Mutating a minibinder against a bacterial D-alanyl-D-alanine carboxypeptidase

The target is a bacterial D-alanyl-D-alanine carboxypeptidase: MTLAQALQNSSAPPDILATQTLIELEFWNFSGEIQSGFLVAHRELETEIRAIFADVLVAQFPIFQMLPVSEFRWSDGVSMAQNNTSAFNYRRKVGKTALSYHATGRAIDINPRQNPYICGDLVLPPGAFYNSETPGTLTENGAVVRAFESRGWVWGGRWQQIQDFHHFEKPAG

The starting minibinder is: NSDENTLDEGLGDMIMDVIIEEHKKSKISSADFQKLYDKFFGDKEMQKELEKNPPKSLKELKELIKEALQ

The two are predicted to dock like this:
Amino acid sequence: MTLAQALQNSSAPPDILATQTLIELEFWNFSGEIQSGFLVAHRELETEIRAIFADVLVAQFPIFQMLPVSEFRWSDGVSMAQNNTSAFNYRRKVGKTALSYHATGRAIDINPRQNPYICGDLVLPPGAFYNSETPGTLTENGAVVRAFESRGWVWGGRWQQIQDFHHFEKPAG
Amino acid sequence: NSDENTLDEGLGDMIMDVIIEEHKKSKISSADFQKLYDKFFGDKEMQKELEKNPPKSLKELKELIKEALQ
């Protein structure tokens, strides 16, 4: 897969697209096999993303799949419905008008089916259930959350009024 | 004009915004939210139909959502 293929049909402004890079990574899948996947992310984050996912691999944390959101026609809903681990997507935050950190390639979602977004009685994906004992679940003392947070990323699972358990973000500056 | 503003977003994101808002306002139940989500984001035949024949306005999108619950 090329960067051009991974960015096909994006509505993002050209100056945003120019900041993105394609990162090929290895991960353990839920069958206990090593698999290759792809993230599109801000190029200045590439080195630390590779280091984070090296730690994820050492921890044997299973990931369901890892594909650019272009494979799902840039629909976060379809990507999430397929339990996709993803990064760049030029979109707004859930239920808001502000751009998501995904819109600049500065956010990563991991296993949304195991790690739902929860706001009151709204659960995304619907029917998902957060259980710290289920494989592929992010936990506050887990190796994956530590790998991100030790490098200055913010985990949405610690948020108070909503919990976005699949979400990690690295704000600029 | 809100119809033109909704055409500036991806269709999937517009559908998600509408069904989340309807749920927040208690206009649809959690069970109906599940049905709509599964229909629009989990059903490949619906996704193909929307590519072929997308709604042209927010009004048409809201009508499509009502039809999907029937």
């Amino acid at each position: 897969m090329t960067l051009a293929q991974a960015l096909q049909n994006s509505s993002a402004p050209p100056d945003i697209l120019a900041t993105q890079t394609l990162i090929e990574l290895e991960f353990w899948n839920f069958s206990g096999e090593i698999q290759s996947g792809f993230l599109v992310a801000h190029r200045e984050l590439e080195t630390e993303i590779r280091a984070i996912f090296a730690d994820v691999l050492v921890a044997q944390f299973p990931i369901f799949q890892m594909l650019p959101v272009s494979e799902f026609r840039w629909s976060d809903g379809v990507s999430m419905a397929q339990n996709n681990t993803s990064a760049f997507n030029y979109r707004r935050k859930v239920g808001k008008t502000a751009l998501s950190y995904h819109a600049t390639g500065r956010a990563i979602d991991i296993n949304p089916r195991q790690n739902p977004y929860i706001c009151g009685d709204l659960v995304l994906p619907p029917g998902a259930f957060y259980n710290s004992e289920t494989p592929g679940t992010l936990t506050e003392n887990g190796a994956v959350v530590r790998a991100f947070e030790s490098r200055g990323w913010v985990w949405g699972g610690r948020w108070q009024q909503i919990q976005d358990f699949h979400h990690f973000e690295k704000p600029a500056g | 004009n809100s119809d033109e503003n909704t055409l500036d977003e991806g269709l999937g994101d517009m559908i998600m915004d509408v069904i989340i808002e309807e749920h927040k306002k208690s206009k649809i139940s959690s069970a109906d939210f599940q049905k709509l989500y599964d229909k629009f984001f989990g059903d490949k035949e619906m996704q193909k139909e929307l590519e072929k024949n997308p709604p042209k306005s927010l009004k048409e999108l809201k009508e499509l959502i009502k039809e999907a619950l029937q």

All structures and binding effects here are computed predictions, and experiments might show something different.

Q: Binder Q34, in helix 2, rests against target P126 and hydrogen-bonds to its backbone. What does Q34I do?

A: Predicted affinity falls sharply, and the candidate cannot be placed reliably on the target. Isoleucine lacks the amide that made the bond, and its branched shape may fit poorly beside the proline.

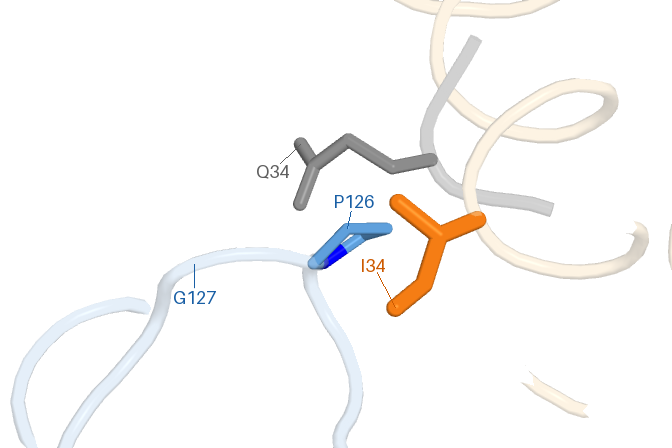
Q34I beside target P126 and G127, with the old side chain in gray, the new one in orange and target residues in blue. Dashes in these pictures mark polar contacts in a single prediction; some don't hold up in repeat predictions, and the text doesn't count them.

Q: Binder D13, in helix 1, only grazes target D76 and R91. How does D13E fare?

A: It scores far below the working design, and no dependable binding mode emerges. The charge is the same and the side chain just one carbon longer, so the faint original contacts leave this drop unexplained.

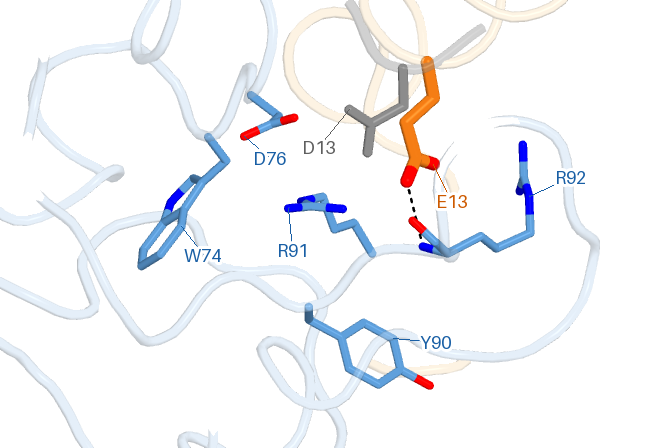
D13E with target W74, D76, Y90, R91 and R92.

Q: Binder E9 sits in a loop and has no lasting contact with the target. What follows from E9D?

A: The modelled interface deteriorates greatly. Binder D9 does hydrogen-bond to target S11 and lie against target W74, but these contacts do not account for the result. New contacts alone are no guarantee of a better design.

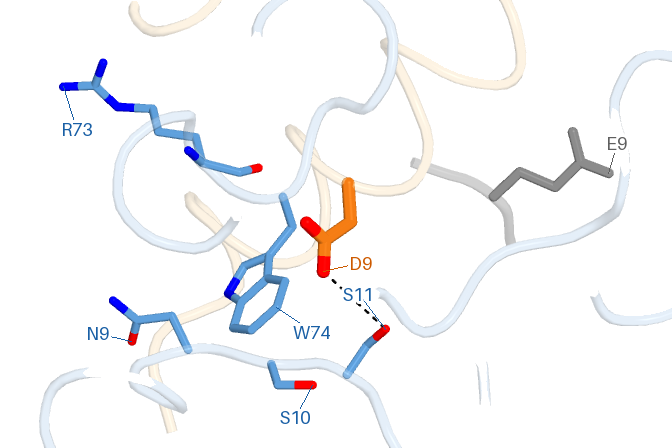
E9D near target S11, R73 and W74, with the old binder laid onto the new pose.

Q: Binder Y37, in helix 2, nestles against target M80, A81, P125 and P126 and hydrogen-bonds to the backbone of G77 and A81. Binder D13 brushes target D76 and R91. What happens with Y37F and D13W together?

A: Predicted affinity falls. Binder F37 keeps the ring's packing but has no hydroxyl for the hydrogen bonds, while W13 leans on target R92. Losing those bonds with no extra packing at position 37 may be costly, though either mutation could be responsible.

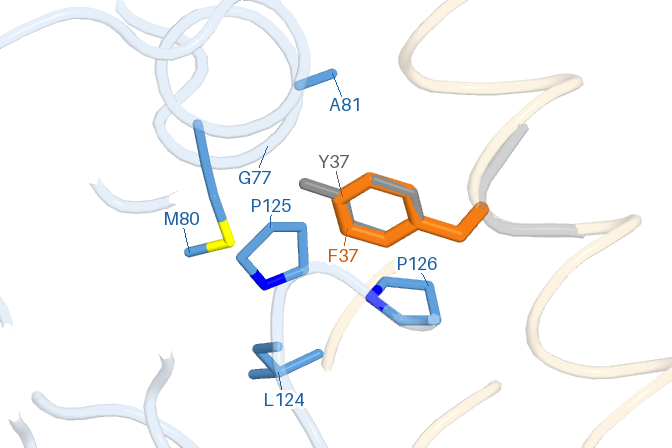
Y37F among target G77, M80, A81, L124, P125 and P126.

Q: Binder F33, in helix 2, lies against target L122, L124 and P126, and binder D17, in helix 1, just reaches target G95. What is the effect of D17Q with F33E?

A: The candidate scores far below the working design and has no trustworthy placement. The likely cause is a carboxylate facing a nonpolar patch that an aromatic ring used to cover, although D17Q may contribute.

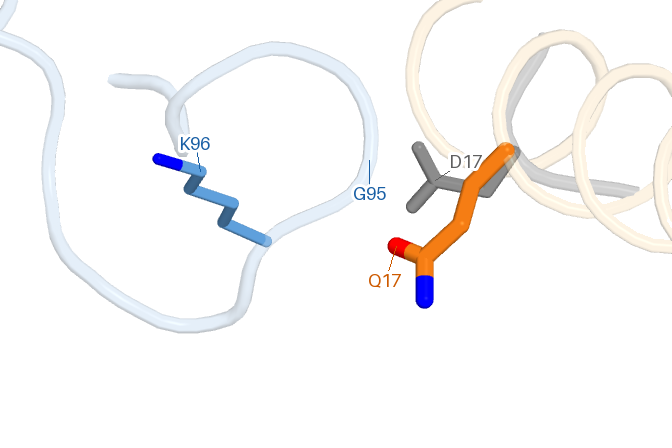
D17Q near target G95 and K96, with the candidate laid onto the earlier design's pose.

Q: Binder Y37 bonds to the backbone of target G77 and A81, with its ring between the M80 helix and the P125–P126 loop. What does Y37W do?

A: Predicted affinity rises, and Y37W enters the working design. Binder W37 gives up the hydrogen bonds but contacts target G77, M80, L124, P125 and P126, and binder M16 now meets target D76. The larger ring, reaching L124, probably repays the lost bonds with nonpolar contact that phenylalanine does not supply.

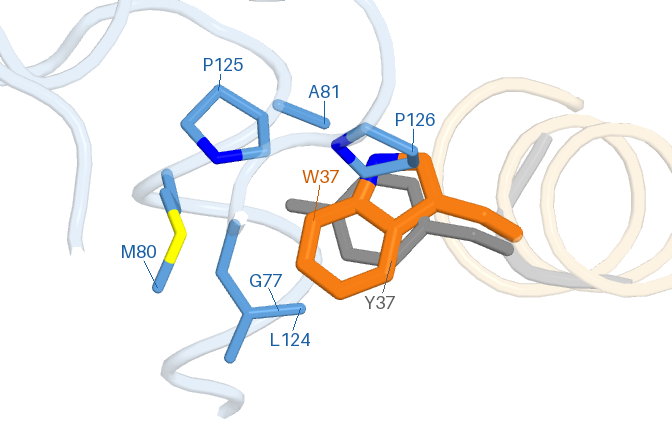
Y37W among target G77, M80, A81, L124, P125 and P126.

Q: Binder F33 covers target L122, L124 and P126, while binder W37 spans from target G77 and M80 to L124, P125 and P126. How does F33Q combined with W37Y compare?

A: Predicted affinity falls steeply, and the binding geometry becomes uncertain. W37Y merely restores the starting residue, so F33Q is the only difference from the starting design, which does dock. This suggests that the patch needs a nonpolar partner, and that even an uncharged polar one serves poorly.

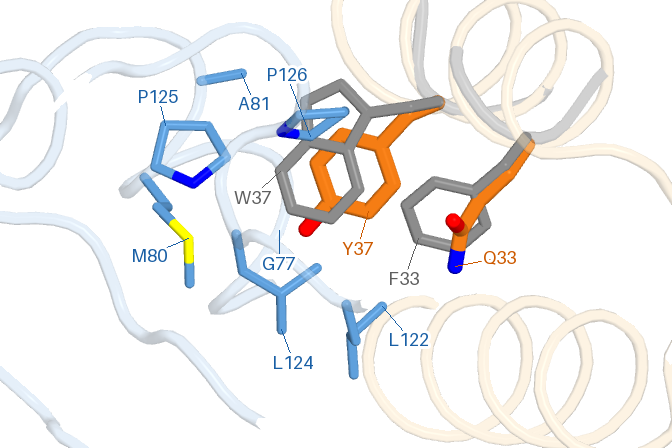
W37Y and F33Q near target M80, L122, L124 and P126, with the candidate laid onto the earlier design's pose.

Q: In the working design, binder Q34 touches target P126 without its earlier hydrogen bond. What comes of Q34M?

A: This candidate scores below the working design. Binder M34 still touches P126, while in helix 3 binder Q47 loses a hydrogen bond to target R73 and binder E51 gains packing against that arginine. That shift may matter, but the local contacts offer no clear explanation.

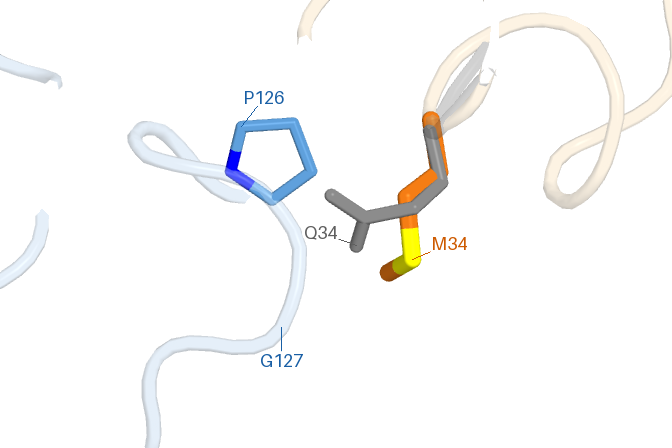
Q34M beside target P126 and G127.

Q: Binder F41, in helix 2, presses on target G77 and V78, and binder K24, in helix 1, skims target C119 and L122. What do K24I and F41A do together?

A: The modelled interface deteriorates severely, leaving no convincing bound arrangement. Alanine is probably too small to cover the helix surface that glycine leaves open, though the effect of K24I cannot be separated out.

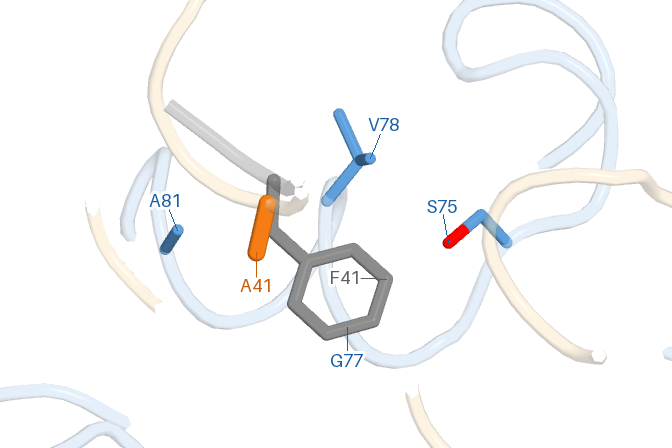
F41A with target S75, G77, V78 and A81.

Q: In the working design, binder E9 forms a salt bridge with target R92, and binder K24 makes only glancing contact with target C119 and L122. What about E9M with K24F?

A: The modelled interface improves, and both mutations join Y37W in the working design. Binder F24 settles onto target C119 and L122, and binder H23 gains a hydrogen bond to target D121. Binder M9 hardly reaches R92, and binder M16 and W37 lose contact with target D76 and G77, respectively. An aromatic ring on the nonpolar strand residues plausibly explains the gain, but neither mutation is tested alone.

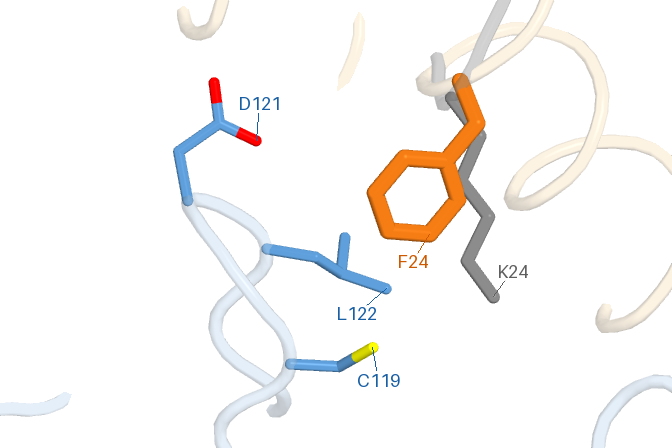
K24F with target C119, D121 and L122.

Q: Binder D13 now rests on target R91. What does D13N change?

A: Predicted affinity holds about level, so the mutation is not kept. Binder N13 stays on R91 and hydrogen-bonds to target N89 and the backbone of W74 and D76. Binder M9 gains contact with target Y90 and R91, and the backbone of binder G10 bonds to target S11. Meanwhile binder H23, Q34 and W37 lose packing against target D121, P126 and A81, respectively, so gains and losses may cancel.

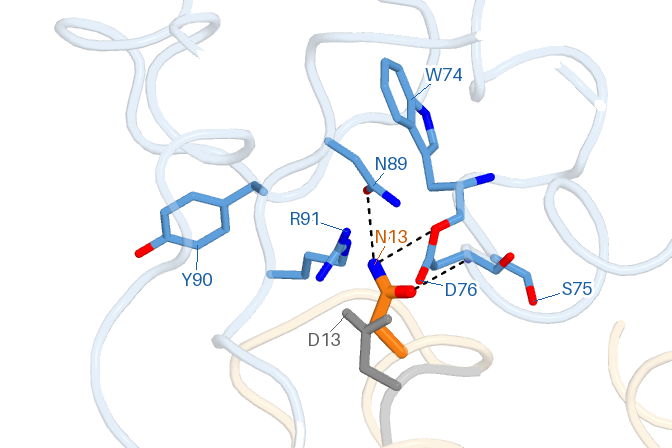
D13N with target W74, D76, N89 and R91.

Q: Neither binder G10, in a loop, nor K48, in helix 3, touches the target consistently. How does G10S with K48E fare?

A: It scores about even with the working design, which stays unchanged. Binder S10 touches target W74 and bonds to its backbone, while E48 grazes target R73. Binder M9 meets target R91, and D13 bonds to target N89 and the D76 backbone, but binder Q34 leaves target P126. Such polar bonds may gain little because they replace bonds to water.

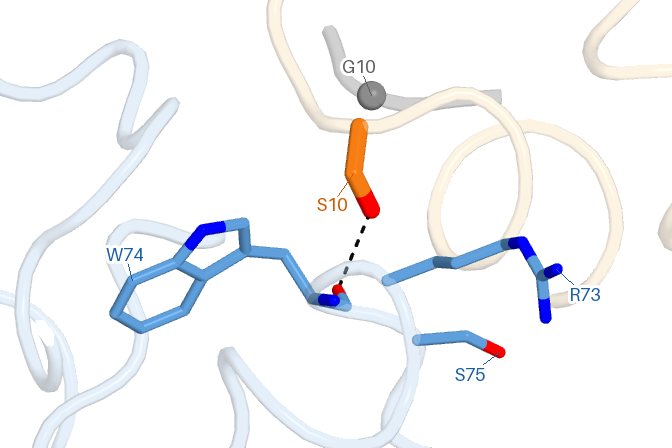
G10S beside target R73, W74 and S75.

Q: Binder D8, in a loop, has no regular target partner, whereas F41 covers target G77 and V78. What results from D8W with F41I?

A: Predicted affinity falls a long way. Binder W8 finds no partner either, and I41 still touches G77 and V78. Binder D13 and M16 gain contacts with target D76, as does I20 with target L124, but Q47 loses its hydrogen bond to target R73. A branched side chain may replace a flat ring poorly, though D8W could share the blame.

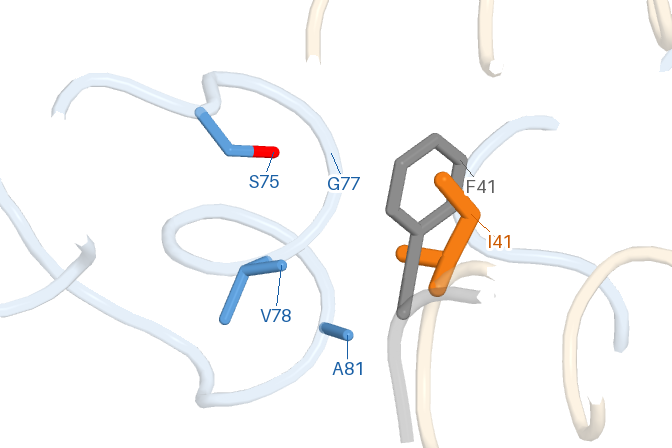
F41I with target S75, G77, V78 and A81.

Q: Binder E45 and K48, both in helix 3, make no persistent target contact. What does swapping their charges with E45K and K48E do?

A: The modelled interface is essentially unchanged, and neither mutation is carried forward. Binder K45 stays clear of the target and E48 only brushes target R73, probably too lightly for the opposite charges to help.

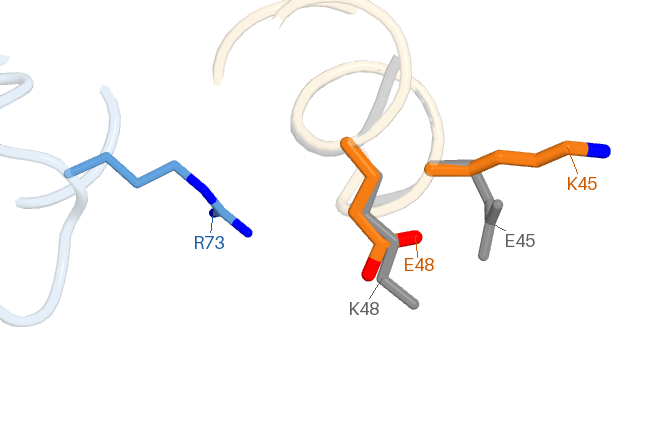
K48E and E45K with target R73.

Q: Binder F41 lies against the target helix at G77 and V78. What does F41W do on its own?

A: The candidate scores far below the working design, with no reliable docked position. The bulkier ring probably does not fit here, even though tryptophan suits binder position 37 one helical turn away.

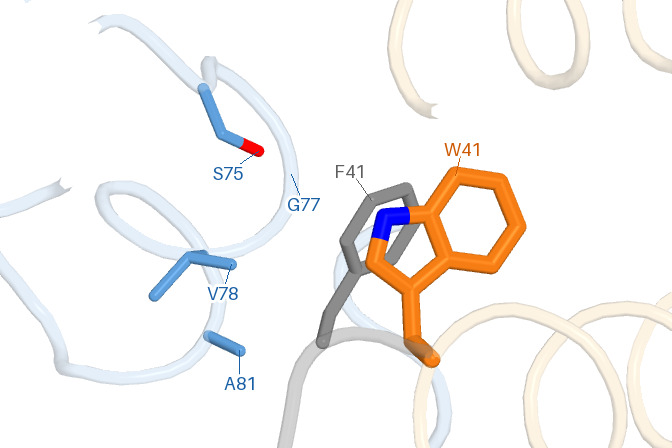
F41W with target S75, G77, V78 and A81.

The best design overall carries E9M, K24F and Y37W. It scores far above the starting design, and its interface is predicted with confidence. Its sequence is: NSDENTLDMGLGDMIMDVIIEEHFKSKISSADFQKLWDKFFGDKEMQKELEKNPPKSLKELKELIKEALQ

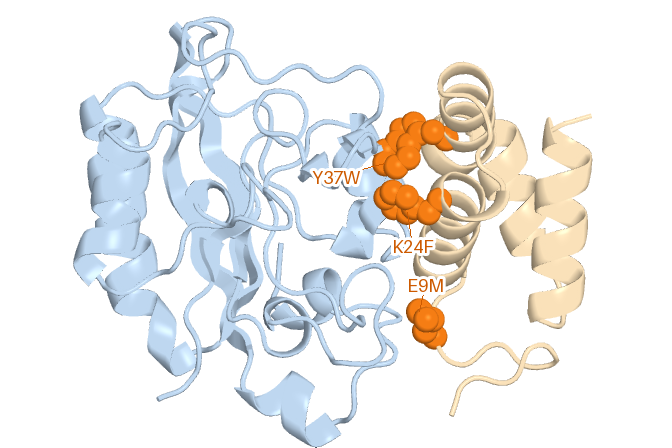
The final complex, with the target in pale blue, the binder in pale orange and the side chains changed by E9M, K24F and Y37W as orange spheres.

The predictions favor a binder that covers this target's nonpolar surface with aromatic rings of the appropriate size. Binder F33 lies on target L122, L124 and P126, binder W37 bridges target M80 and A81 to L124, P125 and P126, and binder F41 covers target G77 and V78. Binder I20 and F24, the latter introduced together with M9, extend the cover around target L122. At the polar rim, the favored design pairs binder H23 with target D121 and binder Q47 and E51 with target R73. Glutamine is preferred at binder position 34, and aspartate or asparagine at 13.

The predictions disfavor polar residues at binder position 33, isoleucine or methionine at 34, and the seemingly mild E9D and D13E. Every candidate that replaces binder F41 does much worse, although only tryptophan is tested alone. Extra hydrogen bonds around target W74 and D76, and the charge swap on binder helix 3, bring no clear gain in predicted affinity.